Side-chain swaps in a minibinder against a corrinoid adenosyltransferase

The target, a corrinoid adenosyltransferase from Chloroflexota: MLKIYTRTGDNGDTHLLFGEKVSKDNIRCEVYGLLDTVNSYLGMARAVINDKYITSIILDIQNDIFVISTEISVSNKNHHKLNPAKWGLDLINKDSILKIESLIDSFDKKINLKPKFVFPGSNIKSSSIDISRTQLRSAERILANLNKKEKLINQNIPKYINRLSDLLFYLARSQEDEQERVYFESDKKGE

The starting minibinder, 82 residues long: DALDELKAKLKPIIKKLIKKAKDDPDKQKELKKLLKKLKKADNFDDFLGVFFKANKLYRKVSPEEAATKLWALFKELIAAPQ

Predicted complex (target, then binder):
């Protein structure tokens, strides 16, 4: 029977990839910890969504988040130790971002939204994606702080995360019928 | 040993993938070679090569299990002394 727990890190320390010892509150650990939360909520979204096209997109996103977490777990001084050719690991690049932008454009054309704020919560499918989106925005804020302090070697990562927030908004809307959407109505009378 | 613990956790994941690829002899052969590489891995770079190749192959056979099982092991990888 395989045990899932270890006692590594009980002293409040952990390691970045390639052995650099850091405190568990290190900003890189905070970023990939939030990305772990995002992936968990995206996993819930796949559990409740029946549309295989949408769940396939979510799985591709989860893999990209895994790649980002790998890249974030490496300090700038150890970045040269990444060996993508040996490992068969495609690092986040401009094509990763273009794929996200193409999906945004596709969903933007299909979904007719009123020019109003949409309240999350219309159904469990869209809510699961909206939770993922809000957690991603939290990760983005911490990532921006990291990038200000250390200037990430791969600047495609912050660009990807920013675009992904928009894609998750549209994916959530794609799981709703127009009649179940709730819009903010600031000036309507007698509705 | 941190490396030995990681190898012990990755081994059953690869074995399950071999079982799931039973109808694809070429993929089974590739995965069995990967299992041999895991046994021989004596440093973290070799282990990482096996881990990321396992993830890539797992995504082709069972993408949902790749997202859950290998993600959990990744979190242990970045916590382990290397």
């Amino acid at each position: 029977m395989l045990k899932i727990y270890t006692r590594t890190g009980d002293n409040g320390d952990t390691h970045l990839l390639f052995g650099e010892k850091v405190s568990k509150d290190n900003i890189r650990c905070e970023v990939y910890g939030l990305l772990d939360t995002v992936n968990s909520y995206l996993g819930m979204a796949r559990a409740v969504i029946n549309d295989k096209y949408i769940t396939s997109i979510i799985l591709d996103i989860q893999n990209d988040i895994f790649v980002i977490s790998t890249e974030i777990s490496v300090s700038n001084k150890n970045h040269h130790k990444l060996n993508p050719a040996k490992w068969g690991l495609d690092l986040i690049n401009k094509d990763s971002i273009l794929k996200i932008e193409s999906l945004i454009d596709s969903f933007d054309k299909k979904i007719n939204l009123k020019p109003k704020f949409v309240f999350p919560g219309s159904n469990i499918k869209s809510s699961s994606i909206d939770i993922s989106r809000t957690q991603l925005r939290s990760a983005e804020r911490i990532l921006a702080n990291l990038n200000k302090k250390e200037k990430l070697i791969n600047q495609n990562i912050p660009k990807y995360i920013n675009r992904l927030s928009d894609l998750l908004f549209y994916l959530a809307r794609s799981q709703e019928d127009e009649q179940e959407r709730v819009y903010f109505e600031s000036d309507k009378k007698g509705e | 040993d941190a490396l030995d613990e990681l190898k012990a956790k990755l081994k059953p994941i690869i074995k399950k993938l071999i079982k799931k690829a039973k109808d694809d002899p070429d993929k089974q052969k590739e995965l069995k070679k990967l299992l041999k590489k895991l046994k021989k891995a004596d440093n973290f770079d070799d282990f990482l090569g096996v881990f990321f190749k396992a993830n890539k192959l797992y995504r082709k056979v069972s993408p949902e299990e790749a997202a859950t099982k290998l993600w959990a092991l990744f979190k242990e990888l970045i916590a382990a002394p290397q």

The site centres on a helical surface of the target that carries Asp36, Asn39, Asn63 and Phe66. Target Arg46 and Leu59 lie toward one edge, and nearby loops present Leu17, Phe18, Lys86, Trp87 and Leu89. The binder meets this surface mainly with its third and fourth helices.

All structures and binding outcomes here are computed predictions, and none comes from an experiment. Each step modifies the parent sequence, meaning the best design so far, and is judged against it.

The first step, R59E, pushes predicted binding downward. In the parent, Arg59 of binder helix 3 forms a salt bridge with target Asp60 and a hydrogen bond with target Asn63. The glutamate variant cannot be placed reliably, so its contacts are unknown, but repulsion from target Asp60 is a plausible cause. Arginine stays.

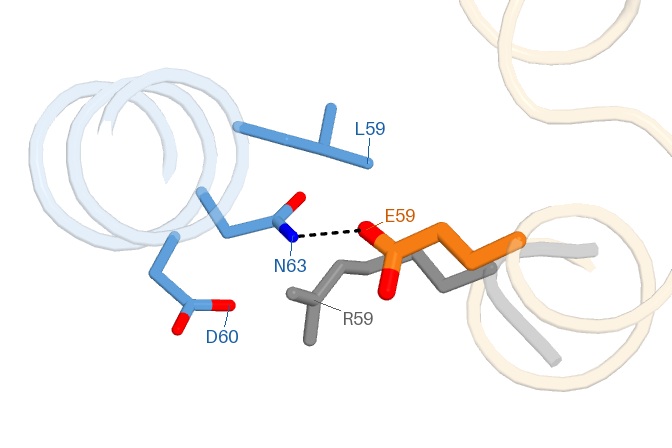
R59E beside target Leu59, Asp60 and Asn63, with the old side chain in gray, the new one in orange and target residues in blue. These views use one predicted model apiece and draw its polar contacts as dashes; only those that persist from model to model count as bonds in the text.

In this model, A67Q and L70F together appear to leave the binder far better at binding the target. Both lie in helix 4, where Ala67 only grazes the target and Leu70 makes no lasting contact. The longer Gln67 hydrogen-bonds to target Asn39 and rests against target Gln62, while Phe70 brushes target Phe66. Binder Lys56 loses a hydrogen bond to the target backbone. Better filling of the interface probably explains the gain, though neither swap can be credited alone. Both enter the parent sequence.

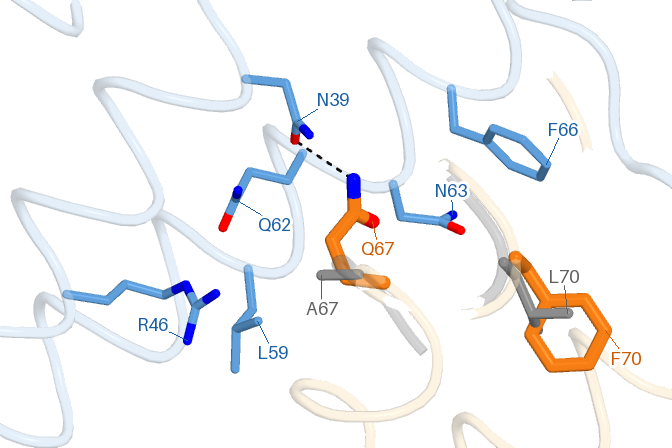
A67Q and L70F with target Asn39, Arg46, Leu59, Gln62 and Phe66.

Set against the parent sequence, P81R is predicted to bind more weakly. Pro81, in the binder's tail, lies against target His15, whereas arginine meets target Thr8. Farther away, binder Asp45 and Asp46 lose their salt bridges to target Lys86, and binder Phe52 leaves target Phe66. The rigid proline may help seat the tail, and it is retained.

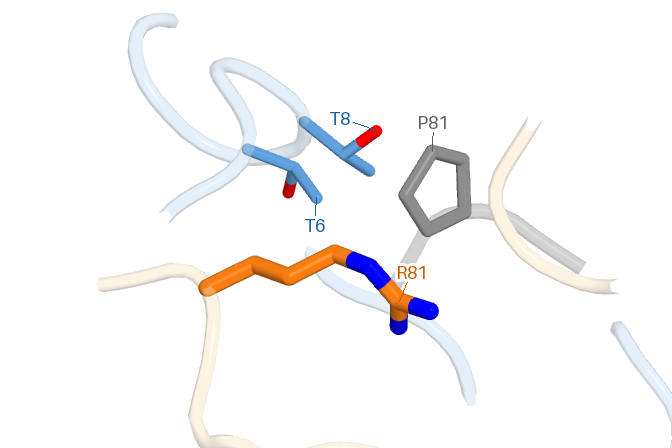
P81R near target Thr6 and Thr8, with the old binder laid onto the new pose.

After D46P, the binder is expected to show about the same affinity as its parent. Asp46 of helix 3 pairs with target Lys86, while proline finds no steady partner, and binder Phe52 again loses touch with target Phe66. This salt bridge seems to be worth little, as is common for exposed charge pairs. The swap is not carried forward.

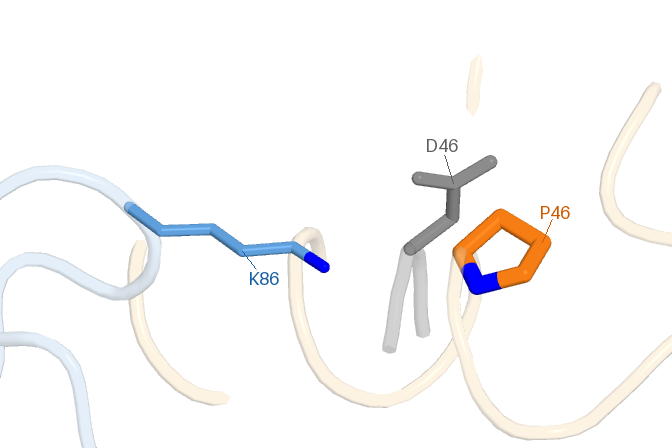
D46P beside target Lys86.

If F52S were made, binding would probably be severely compromised. Phe52 projects from helix 3 into a patch formed by target Phe66, Thr70, Trp87 and Leu89. The serine variant yields no trustworthy arrangement of the complex, but a small polar side chain would presumably leave this largely hydrophobic patch unfilled. Phenylalanine remains.

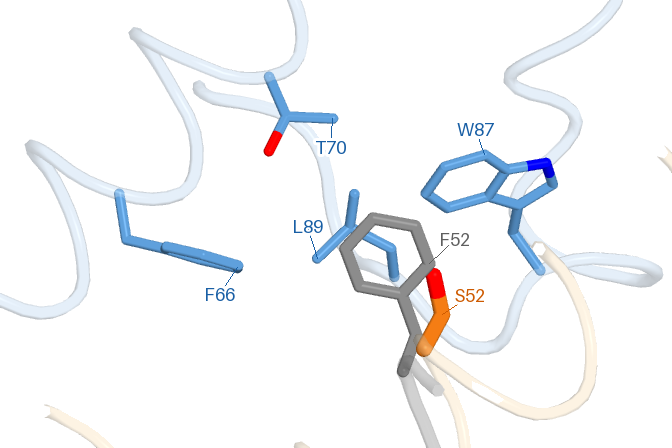
F52S among target Phe66, Thr70, Trp87 and Leu89.

Introducing L48D with Q67K is predicted to lower binding. Binder Leu48, in helix 3, touches target Leu17, Phe18 and Trp87; aspartate stays against the tryptophan but otherwise turns to target Lys86. Binder Lys67 trades the glutamine's contacts with target Asn39 and Gln62 for a salt bridge to target Asp64, and the whole binder sits differently. New charge pairs apparently fail to repay what is lost, although the swaps cannot be judged separately. Neither is kept.

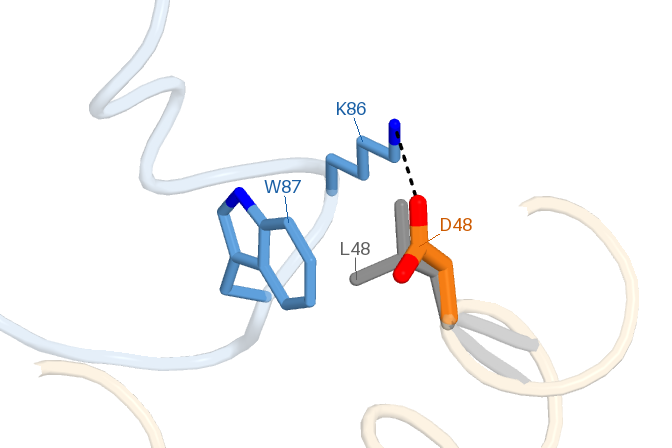
L48D beside target Lys86 and Trp87, with the old binder superimposed on the new pose.

The next step, E64D with W71F, moves computed binding downward. In helix 4, binder Asp64 keeps the salt bridge to target Arg46 but no longer reaches target Leu59. Binder Phe71 still lies against target Asp36 and Phe66, yet it cannot donate tryptophan's hydrogen bond to the aspartate and loses target Ile65 and Ser69. Either smaller side chain could be responsible, and the parent is unchanged.

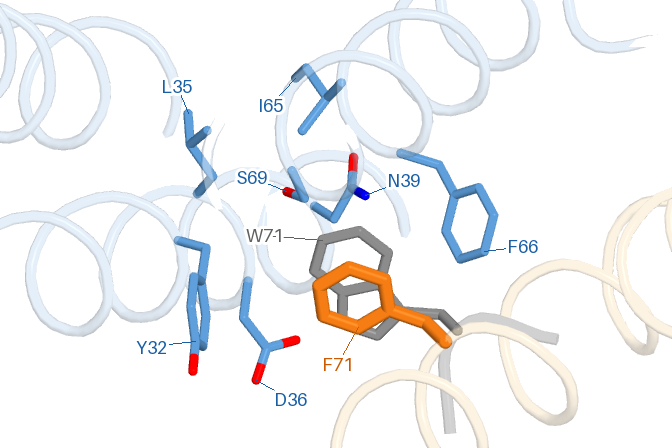
W71F with target Asp36, Ile65, Phe66, Ser69 and their neighbours.

As modelled, E64Q leaves the binder worse at binding the target. Glutamine is about as long as glutamate but uncharged, so the salt bridge disappears and the side chain only skims target Arg46 and Leu59. This suggests that negative charge matters at this edge of the site. Binder Glu64 stays.

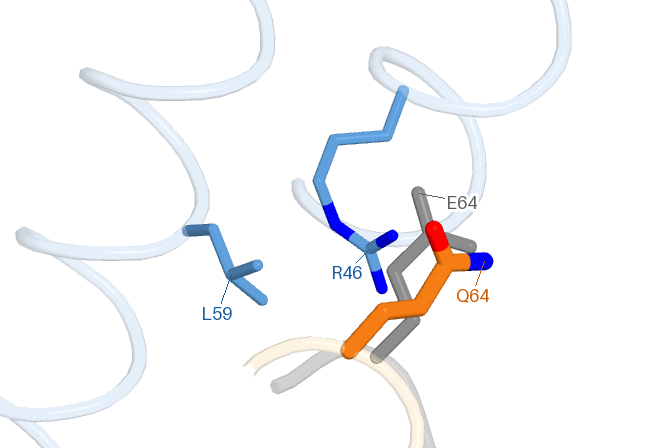
E64Q beside target Arg46 and Leu59.

Compared with the parent sequence, F74L gives stronger predicted binding. Phe74 of helix 4 contacts target Phe66, Ser69 and Thr70, and leucine keeps only Phe66. However, binder Asn55 and Phe70 now settle against that same ring and binder Ile78 reaches target Leu16, although binder Leu48 leaves target Leu17. A smaller hydrophobic residue may let its neighbours fit more closely. Leu74 joins the parent.

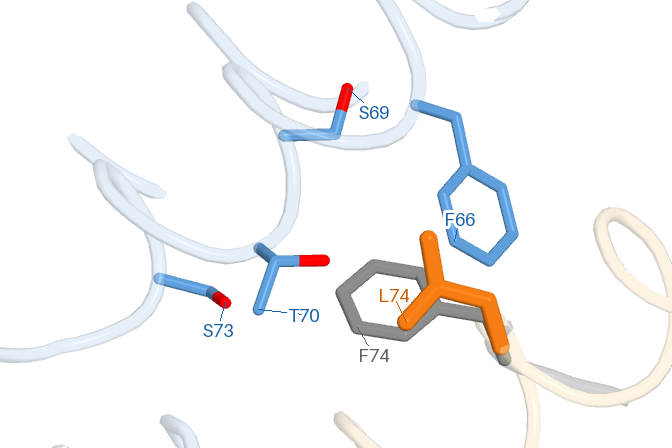
F74L with target Phe66, Ser69, Thr70 and Ser73.

After L77Y, the binder is expected to show a large loss in affinity. Like leucine, tyrosine at this helix 4 position touches target Leu17, and it adds a hydrogen bond to the backbone of target Phe18. Meanwhile, binder Asp45 shifts from target Lys86 to Lys81 and loses its backbone hydrogen bond to target Trp87. The larger ring may disturb how the binder sits, at a cost that added hydrogen bonds do not cover. Leucine is retained.

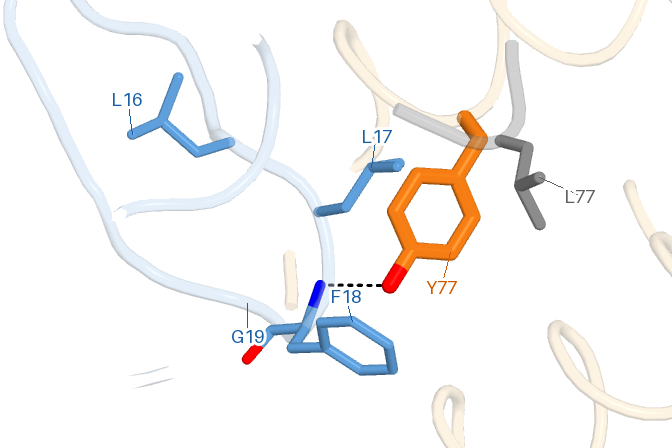
L77Y beside target Leu16, Leu17, Phe18 and Gly19.

If D45N were made, binding would probably be little affected. Asp45 of helix 3 forms a salt bridge with target Lys86 and hydrogen-bonds to target Trp87. Asparagine merely grazes target Phe18 and Trp87, and binder Asp46 loses its salt bridge too. This polar network therefore seems dispensable. With nothing gained, the parent keeps aspartate.

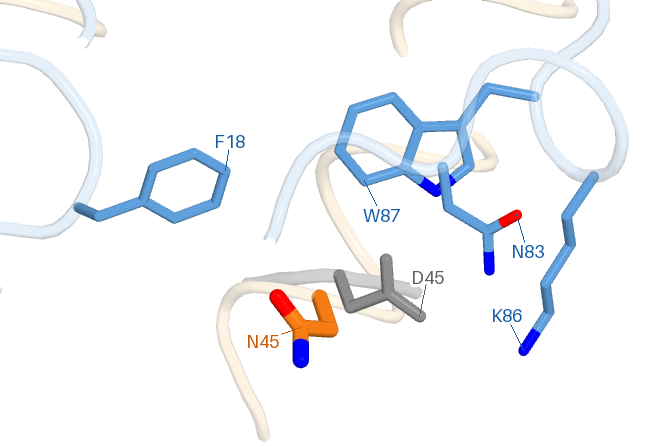
D45N with target Phe18, Asn83, Lys86 and Trp87.

Introducing F52M with L74N is predicted to lower binding sharply. Binder Met52 preserves the contacts with target Phe66, Thr70 and Leu89 but misses target Trp87. Binder Asn74 still meets target Phe66, now setting a polar amide against the ring, and binder Asp45 leaves target Lys86. Poorer hydrophobic packing at either swapped position could explain the result. Both swaps are dropped.

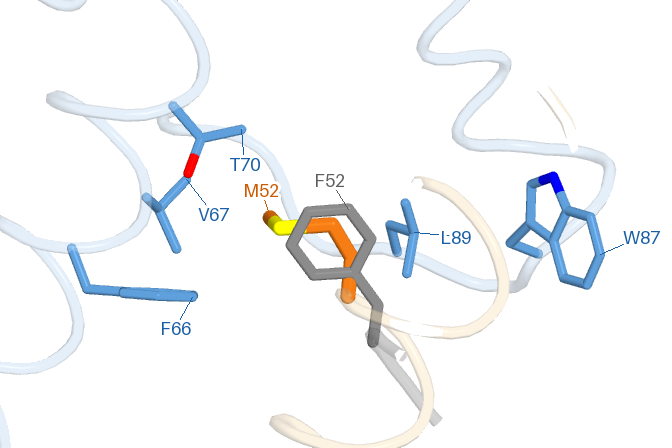
F52M among target Phe66, Val67, Thr70, Trp87 and Leu89.

The swap D45W drives predicted binding steeply downward. Tryptophan gives up the aspartate's polar contacts and lies against target Phe18, Lys81 and Trp87, while binder Ile78 loses target Leu16. Asparagine sheds the same polar contacts without penalty, so the bulk of the indole is a likelier cause, though the contacts do not settle this. The parent stands.

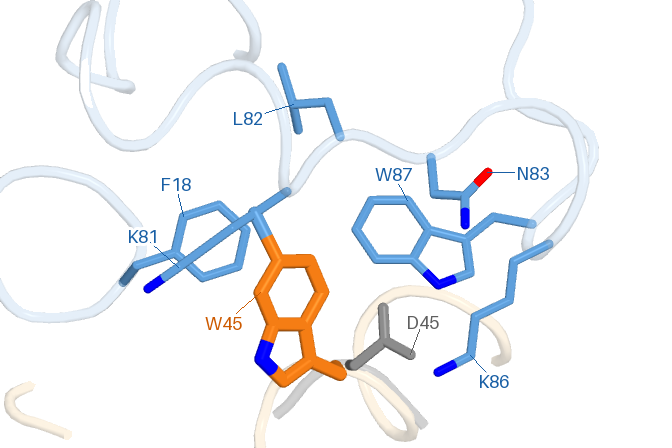
D45W near target Phe18, Lys81, Lys86 and Trp87.

In this model, W71F alone appears to leave the binder no better or worse at binding. Phenylalanine loses the hydrogen bond to target Asp36 and the contact with target Ser69, but still covers target Asp36, Asn39, Ile65 and Phe66. Aromatic packing thus seems to be the main requirement. This also points to E64D as the liability in the earlier pair, although the parent has changed since then. Binder Trp71 stays.

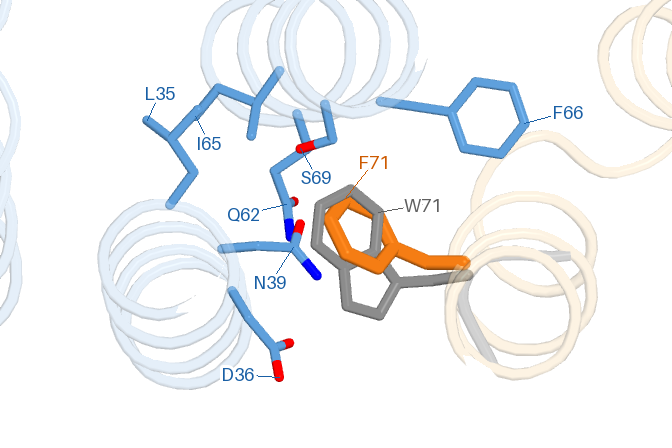
W71F with target Asp36, Asn39, Ile65, Phe66 and Ser69.

Against the parent sequence, F52I is predicted to be much weaker. Isoleucine reaches only target Leu89, losing target Phe66, Thr70 and Trp87, and binder Asp45 parts from target Lys86. Hydrophobicity alone appears insufficient, since a short, branched side chain does not span the patch as the flat ring does. The swap is discarded.

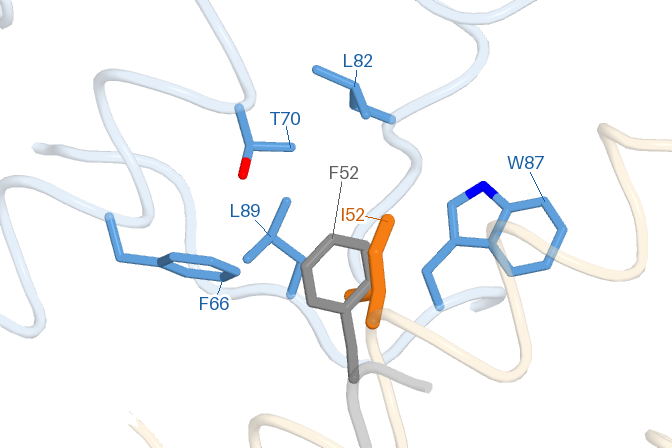
F52I among target Phe66, Thr70, Trp87 and Leu89.

After D45H, computed affinity is roughly level with the parent's. Histidine rests on target Trp87 without the aspartate's salt bridge or hydrogen bonds, while binder Lys53 and Lys56 gain contacts with the same target loop, perhaps in compensation. Binder Ile78 loses target Leu16 here too, so that loss alone is unlikely to explain D45W. Histidine is not adopted.

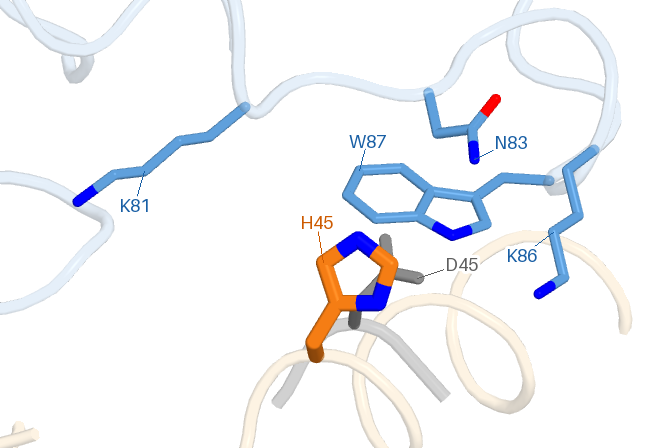
D45H near target Lys81, Asn83, Lys86 and Trp87.

If D45Y were made, binding would probably remain much the same. Tyrosine exchanges the salt bridge to target Lys86 for packing on target Phe18 and Trp87 and a hydrogen bond to target Asn83. The position seems to accommodate a single aromatic ring, in contrast to tryptophan's fused pair. Aspartate again remains.

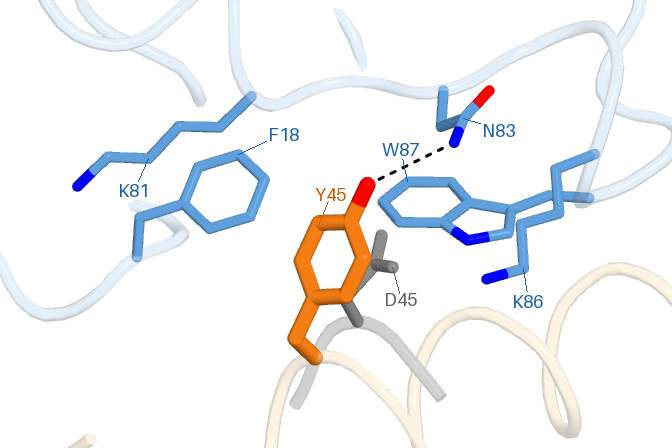
D45Y with target Phe18, Asn83, Lys86 and Trp87.

Introducing L31A is predicted to raise binding. The position lies in binder helix 2, where neither leucine nor alanine makes lasting contact with the target. Binder Gln67 takes over from Glu64 in touching target Leu59, and binder Trp71 gains target Leu35. A small adjustment among the binder's helices is possible, but no direct contact explains the gain. Ala31 is carried forward.

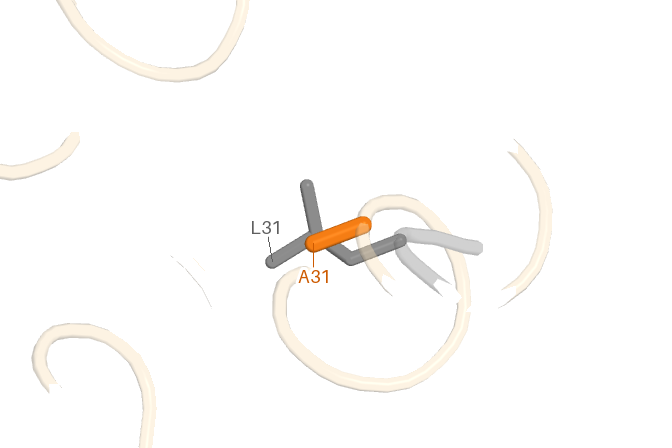
L31A in the binder, with no target residue close enough to be drawn.

The best design of the series combines L31A, A67Q, L70F and F74L. Its interface is modelled with confidence, and its predicted binding is far better than that of the start.

Its sequence is: DALDELKAKLKPIIKKLIKKAKDDPDKQKEAKKLLKKLKKADNFDDFLGVFFKANKLYRKVSPEEAQTKFWALLKELIAAPQ

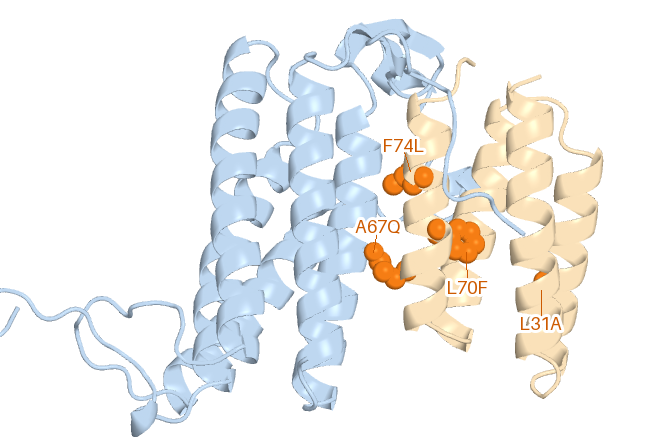
The whole final complex, with the target in pale blue, the binder in pale orange and the side chains that differ from the start as orange spheres.

The predictions favor a binder that covers target Phe66 and its surroundings with well-fitted hydrophobic side chains. Binder position 52 calls for phenylalanine, which spans target Phe66, Thr70, Trp87 and Leu89. Position 74 does better with leucine than with phenylalanine, and position 71 accepts tryptophan or phenylalanine. Binder Gln67, reaching target Asn39, and Phe70 are favored as a pair. Around this centre, the binder's preferred residues are Arg59 beside target Asn63, Glu64 opposite target Arg46, Leu77 on target Leu17, Pro81 on target His15 and, less certainly, Leu48 on target Phe18 and Trp87. Away from the interface, alanine is preferred to leucine at 31.

The salt bridges from binder positions 45 and 46 to target Lys86 appear optional. The predictions argue against serine or isoleucine at 52, charge reversal at 59, loss of charge at 64, arginine at 81, and the bulk of tryptophan at 45 or tyrosine at 77.